The target was small ubiquitin-related modifier: MGDEKKSNETEHINLKVLGQDNAVVQFKIKKHTPLRKLMGAYCERAGLSMQVVRFRFDGTPINETDTPTSLGMEEGDTIEVYQQQTGGYC

The starting design was a 70-residue minibinder: EDEFDEIAIKFLKDKDYFADIEDDEDDILDGEDENGRYFILLEKNGKFYFFIYRYDPKTGKAELIYEKEQ

Co-folded model of the target and the binder:
Amino acid sequence: MGDEKKSNETEHINLKVLGQDNAVVQFKIKKHTPLRKLMGAYCERAGLSMQVVRFRFDGTPINETDTPTSLGMEEGDTIEVYQQQTGGYC
Amino acid sequence: EDEFDEIAIKFLKDKDYFADIEDDEDDILDGEDENGRYFILLEKNGKFYFFIYRYDPKTGKAELIYEKEQ
Repeated sequence: MGDEKKSNETEHINLKVLGQDNAVVQFKIKKHTPLRKLMGAYCERAGLSMQVVRFRFDGTPINETDTPTSLGMEEGDTIEVYQQQTGGYC
Repeated sequence: EDEFDEIAIKFLKDKDYFADIEDDEDDILDGEDENGRYFILLEKNGKFYFFIYRYDPKTGKAELIYEKEQ
């Protein structure tokens, strides 16, 4: 009984992105959209660099090519953001 | 149900940024922050466009707050 799943390639889900400051940003994306777009949008909004942040879902690092479908994400799932200290000197 | 996506597409067309934007043709990512501001990431013609806007459901109008092209 998953016939609607065949036509759900464009189905959207709402995801929450939780920053270390407990700020939550909600994204609505298609289930086949690469999460690199979500990560880039978050970084642009937050003024962060992709080089200094890491995104995790359910404790697992998110790759740029992952999609909500590939990770089995569901409506209202949360992505966690961590700033990685990489020793950026000026 | 999909009113959020409809609003985003209408905003882009209403501002005459891209008259031929389609939700299933263009890479559009949209979202809402905890303060009720909306944002759109659009990838078109190899460029990324980022907009932040405020949508007033009482009037049905969107006000552009921020835009940046990368």

All structures and outcomes here are computed predictions, and none has been tested experimentally.

The first candidate made two substitutions in the binder, D33→E and E34→F. D33 had formed a salt bridge with target R45, and E34 a backbone hydrogen bond with target V24. Predicted binding showed a loss relative to the starting design, which remained the template, the best design so far and the base for further substitutions. The candidate could not be placed reliably on the target, leaving the cause unclear.

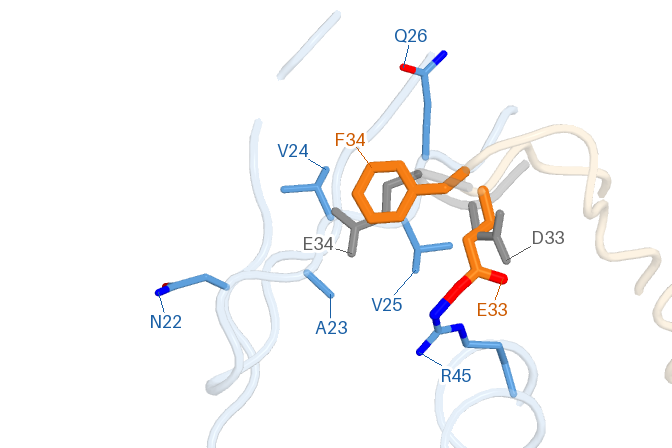
D33→E and E34→F near target V24 and R45, with old side chains in gray, new ones in orange and target residues in blue. In every panel, a dashed line is a polar contact in that particular model; the text follows the consensus of the predictions, so the two can differ.

Next came E32→L, in the binder's first strand, where E32 had paired with the backbone of target Q26. The substitution was an improvement for predicted binding and entered the template. Leucine kept the same hydrogen bond, so the contacts did not explain the gain. It may have suited the strand better, or eased repulsion in a very acidic stretch of the binder.

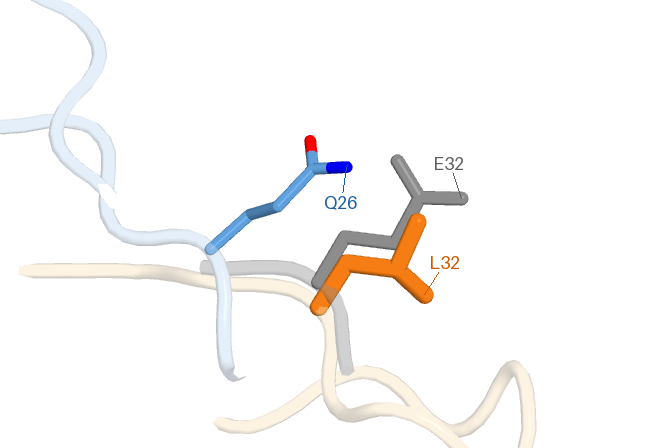
E32→L beside target Q26.

D5→K, in the helix, was paired with G31→H, in the first strand. D5 had only grazed target H12, while G31 lay lightly against target Q26, F27 and K28. Following these substitutions, the modelled complex was far less stable, and no convincing binding arrangement emerged. Histidine may have crowded the paired strands where glycine fitted, although the lysine could also have contributed.

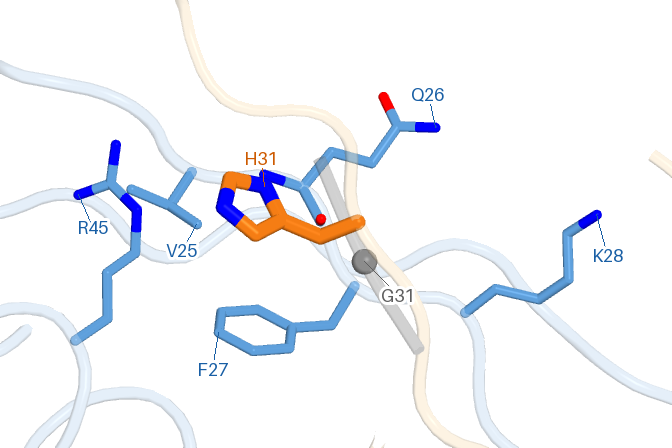
G31→H with target V25, Q26, F27 and K28.

Another candidate combined D26→N, L41→A and F50→R. Loop residue D26 had brushed target K30. From the binder's sheet, L41 had rested against target K37 and A41, and F50 against target A41, E44 and R45. Put simply, this binder was predicted to stick far less tightly. Its position became uncertain, plausibly because it gave up hydrophobic cover over the target's helix while bringing a positive charge near target R45.

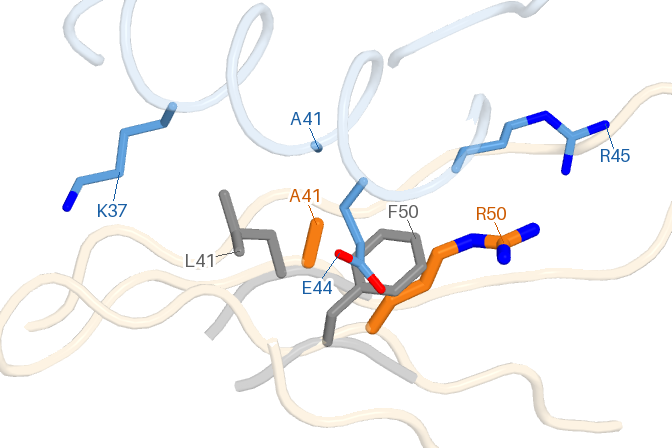
F50→R and L41→A with target K37, A41, E44 and R45.

D30→A and F48→E followed. In the first strand, D30 had made a backbone hydrogen bond with target K28, and in the third, F48 had just reached target R36. The result for predicted binding was a gain over the template, and both were kept. Alanine preserved the backbone bond, E48 still only skimmed R36, and binder F4 gained contact with target F27. Neither substitution could be credited alone, but the strand pairing evidently did not need aspartate.

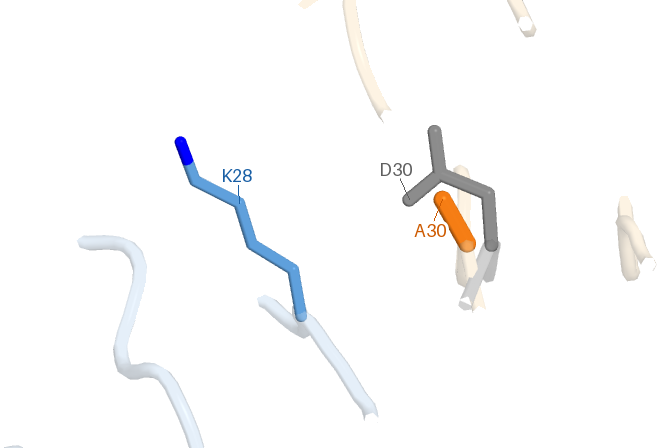
D30→A beside target K28.

K10→L changed a helix residue with no lasting target contact, while its partner L29→I changed a first-strand residue nestled among target F27, I29, K37 and L38. Together they were about neutral for predicted binding and were not adopted. Isoleucine touched target T33 instead of L38 and kept the other contacts, suggesting that this hydrophobic site accepted more than one shape.

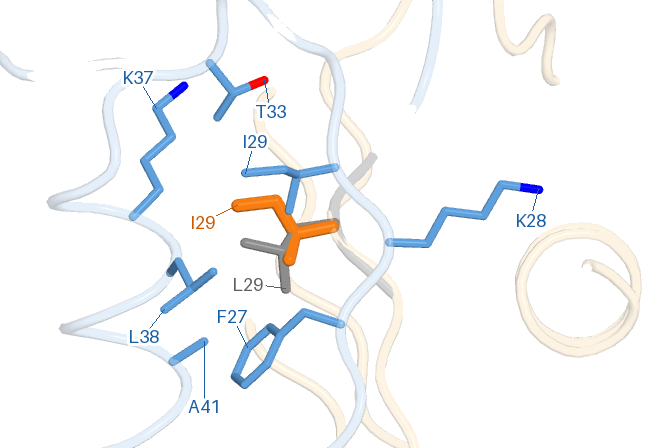
L29→I among target F27, I29, T33, K37 and L38.

The next candidate carried E1→S and D5→L. E1 had no regular partner on the target, and D5 by now formed a salt bridge with target K28. With these substitutions, the complex was predicted to be more stable, and the candidate became the template. L5 lay against target H12 and K28, and new hydrogen bonds joined binder D27 to target T33 and binder I28 to target H12, though some packing on target R45 disappeared. Leucine's contact with the histidine ring and the lysine's hydrocarbon stem may have outweighed the lost charge pair.

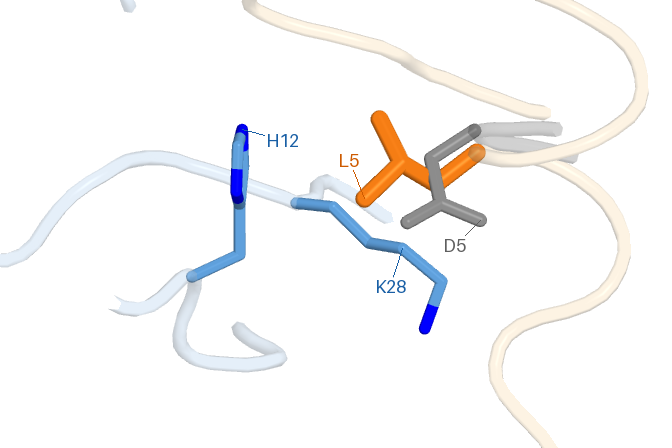
D5→L with target H12 and K28.

D23→E, F39→L and E43→Q came together. Loop residue D23 had made a backbone hydrogen bond to target K30. In the second strand, F39 had covered target V25, F27 and R45, and E43 had formed a salt bridge with target K37. In short, the binder was expected to hold on more tightly, and all three carried forward. E23 kept the backbone bond, L39 still met F27 and R45, and Q43 leaned on K37. Binder D33 and I52 regained contact with R45, perhaps because the smaller leucine let them settle closer, though its effect was not isolated.

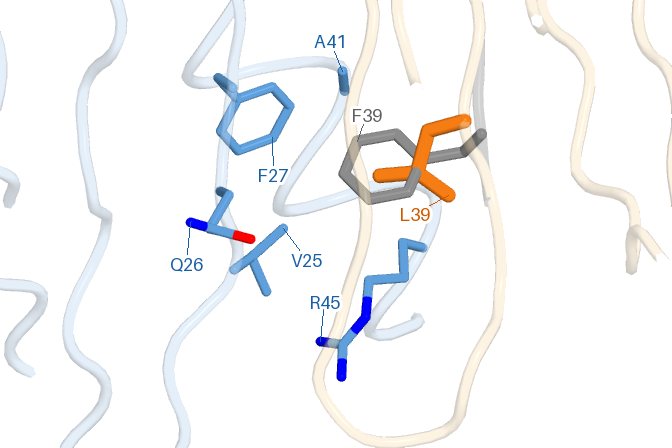
F39→L with target V25, F27 and R45.

F4→M was tried with E25→I. From the helix, F4 had lain across target Q26, F27 and K28, while loop residue E25 had only skimmed target K30. Computed binding fell below that of the template. Methionine made just glancing contact with Q26 and K28, I25 found no steady partner, and binder E23 and D26 lost their backbone bonds to K30. Thinner packing, a disturbed loop or both could have been responsible.

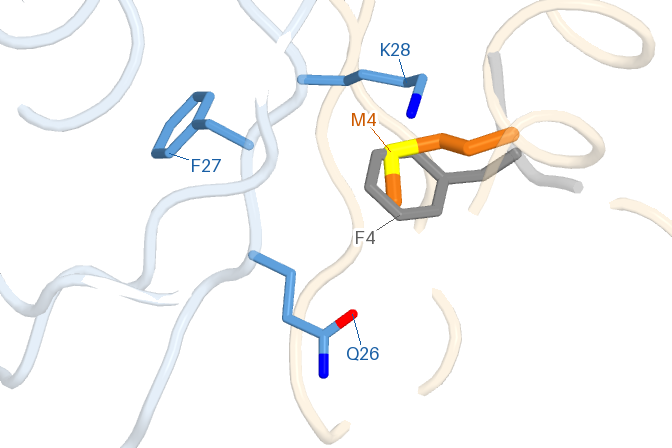
F4→M with target Q26, F27 and K28.

L29→V, on its own, shortened the leucine that touched target F27, I29, K37 and L38. It was a roughly neutral change for predicted binding, and the template stayed as it was. Valine reached only F27 and I29, while binder L41 regained contact with target A41. Covering the target's strand seemed to be enough at this position.

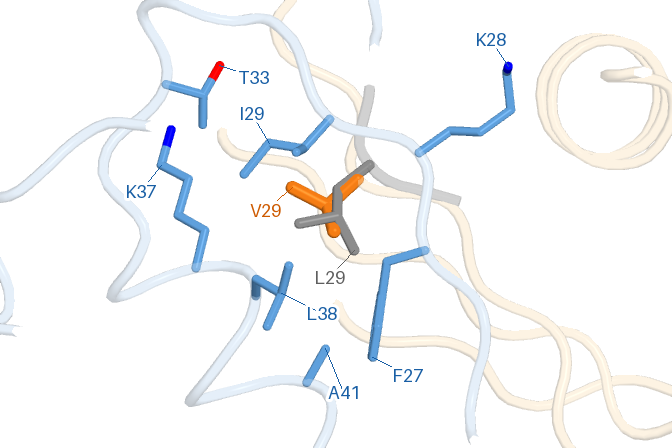
L29→V among target F27, I29, K37 and L38.

L29→V then returned alongside E3→D, near the binder's N-terminus, and R37→Y, in its second strand. Unlike L29, neither E3 nor R37 had held a steady target contact. Following these substitutions, the modelled complex was more stable, and all three joined the template. V29 again met target F27 and I29, D3 grazed target K28, Y37 packed against target R45, and binder E48 gained a salt bridge with target R36. Since valine alone had been neutral, tyrosine was a plausible contributor: it replaced a positive charge near R45 with a ring that arginine could lie against.

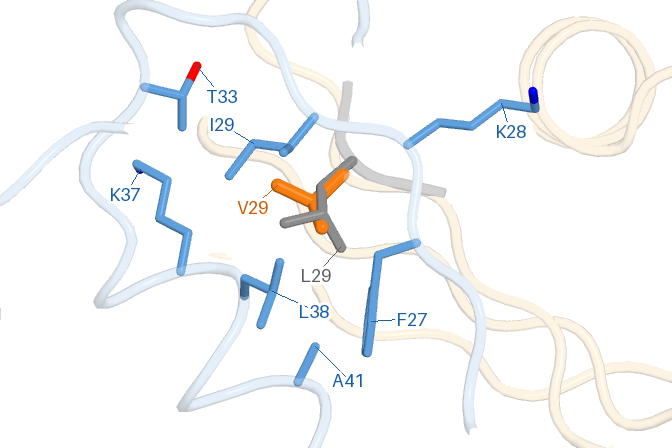
L29→V with target F27, I29, T33 and A41.

L39→A and E48→A trimmed two side chains in the binder's sheet. L39 had touched target F27 and R45, and E48 had formed salt bridges with target R36 and K37. Simply put, the pair made the predicted grip far weaker. A39 scarcely reached R45, A48 had no lasting contact, and binder L41 came away from target A41. A gap in the hydrophobic packing and the missing charge pairs were both likely costs.

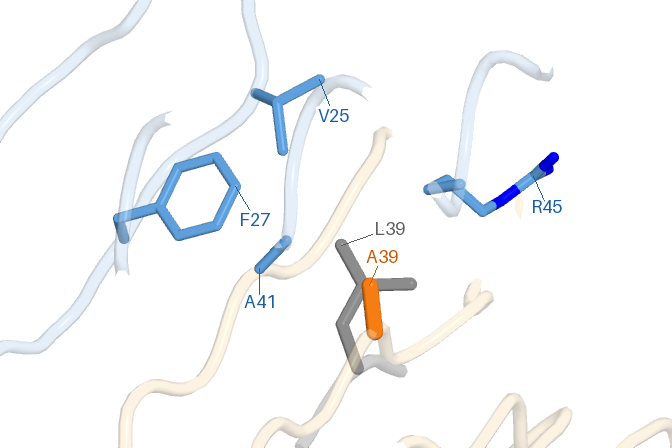
L39→A with target V25, F27, A41 and R45.

F4→H and L32→M altered the ring lying across target Q26, F27 and K28 and the strand residue paired with target Q26. The result for modelled binding was a loss relative to the template. M32 kept the backbone bond, but H4 packed against K28 alone, and the hydrogen bonds to target H12 and V24 disappeared. The smaller, more polar histidine probably covered this patch less well, although methionine may have shared the blame.

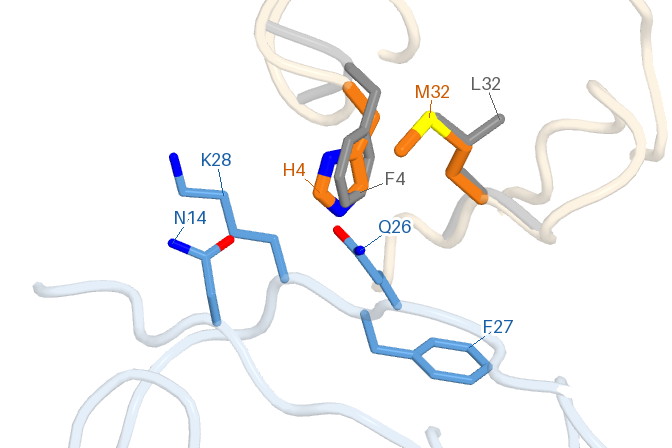
F4→H and L32→M with target N14, Q26, F27 and K28.

G31→S, D33→V and E34→F changed the first strand and the loop after it. G31 had brushed target Q26 and F27, D33 had touched target V25 and paired with target R45, and E34 had lain against target A23 and V24, hydrogen bonding to the latter's backbone. The combination was a large setback for predicted binding, with no dependable placement on the target. Crowding at position 31 or loss of the acidic contacts could each have explained it.

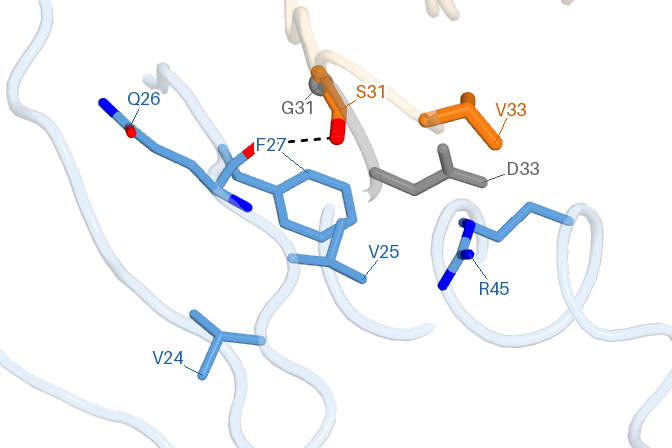
G31→S and D33→V with target V25, Q26, F27 and R45.

F4→I, alone, swapped the ring over target Q26, F27 and K28 for a branched aliphatic side chain. Afterwards, the computed complex was about equally stable, and the template kept phenylalanine. Isoleucine held on to F27 and K28, while contacts elsewhere were both gained and lost. The position apparently did not require an aromatic ring if that packing survived.

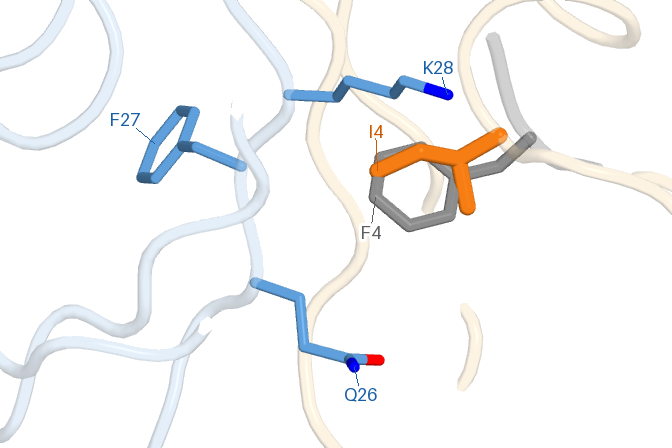
F4→I with target Q26, F27 and K28.

I28→S changed the loop residue just before the binder's first strand, which had made a backbone hydrogen bond to target H12. In plain terms, the binder was predicted to stick much less tightly. Serine lost that bond and only grazed target I29. Binder E23 and D26 also lost their backbone bonds to target K30, and D27 its hydrogen bond to target T33, despite some new contacts nearby. The bulky isoleucine had probably held the loop in shape.

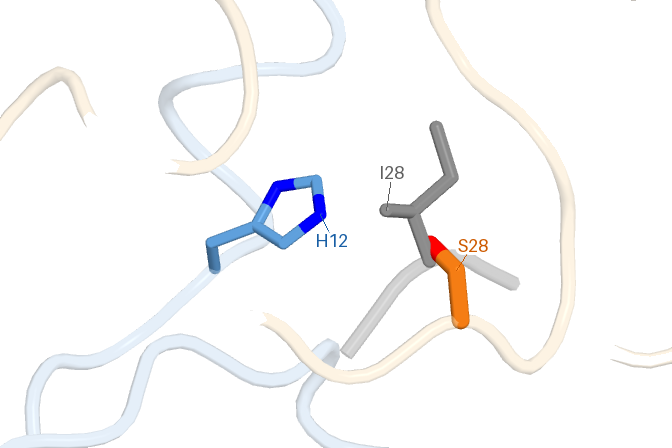
I28→S beside target H12.

G31→N, E34→L and E48→D were then combined. G31 had sat lightly against target Q26 and F27, E34 had engaged target A23 and V24, and E48 had paired with target R36 and K37. Predicted binding dropped far below the template's, and the binder had no well-defined position. As with the other candidates that replaced G31, a lack of room between the strands was plausible, but the accompanying substitutions prevented a firm conclusion.

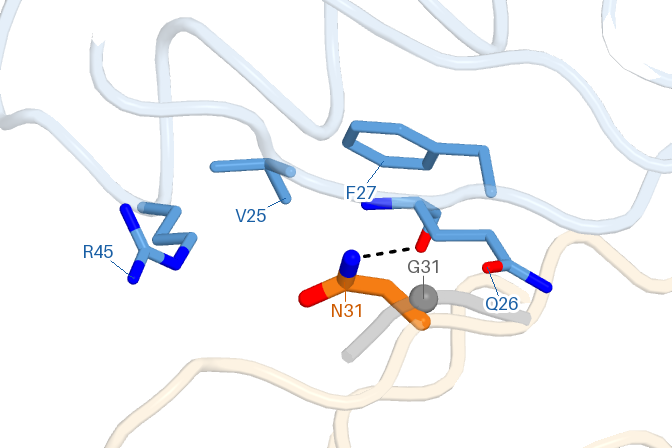
G31→N with target V25, Q26, F27 and R45.

E23→F, L32→I and K68→R made up another candidate. E23 and L32 had formed backbone hydrogen bonds with target K30 and Q26, respectively, and K68, in the fourth strand, a salt bridge with target E44. Introduced together, they were a setback for predicted binding. I32 and R68 preserved those interactions, but F23 lost touch with the target. Binder D24, D26 and D27 also lost hydrogen bonds to target K30 or T33, although D26 gained a salt bridge with K30. A rearranged loop seemed the likeliest cause.

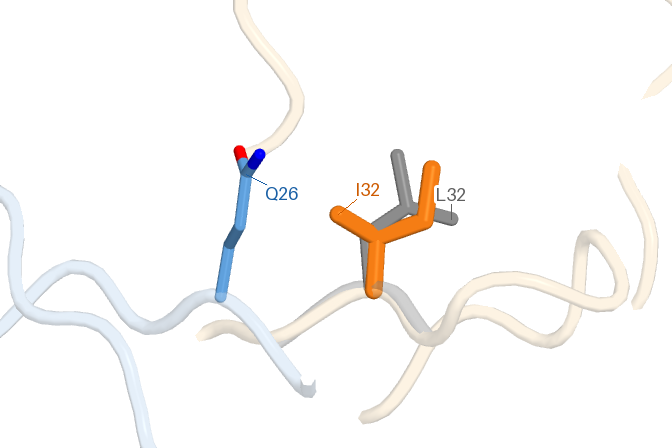
L32→I beside target Q26.

The best design overall was the template completed by E3→D, L29→V and R37→Y, which also carried E1→S, D5→L, D23→E, D30→A, E32→L, F39→L, E43→Q and F48→E. It was predicted to bind far better than the starting design, with a confidently modelled interface.

Its sequence was: SDDFLEIAIKFLKDKDYFADIEEDEDDIVAGLDENGYYLILLQKNGKEYFFIYRYDPKTGKAELIYEKEQ

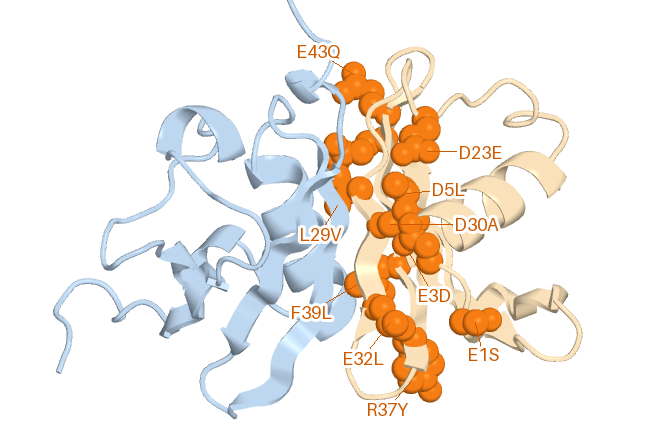
The whole final complex, with the target in pale blue, the binder in pale orange and side chains that differ from the start as orange spheres.

For this target, the predictions favored a binder strand that paired with target Q26 and K28 through the backbone at positions 30 and 32, where alanine and leucine served well. Around it they favored hydrophobic side chains: phenylalanine or isoleucine at 4, leucine at 5, and leucine, isoleucine or valine at 29 against target F27 and I29. Binder Y37, L39, L41 and F50 covered the target's helix, while acidic residues at 27, 33 and 48 met target K30, R45 and the R36 and K37 pair, respectively, and binder K68 met target E44.

The clearest thing to avoid was trading binder I28 for a small polar residue, which appeared to unsettle the loop holding target H12, K30 and T33. On the less certain evidence of combined substitutions, the predictions also favored keeping glycine at 31 and glutamate at 34, and avoiding methionine or histidine at 4, phenylalanine at 23, alanine at 39, 41 or 48, and arginine at 50.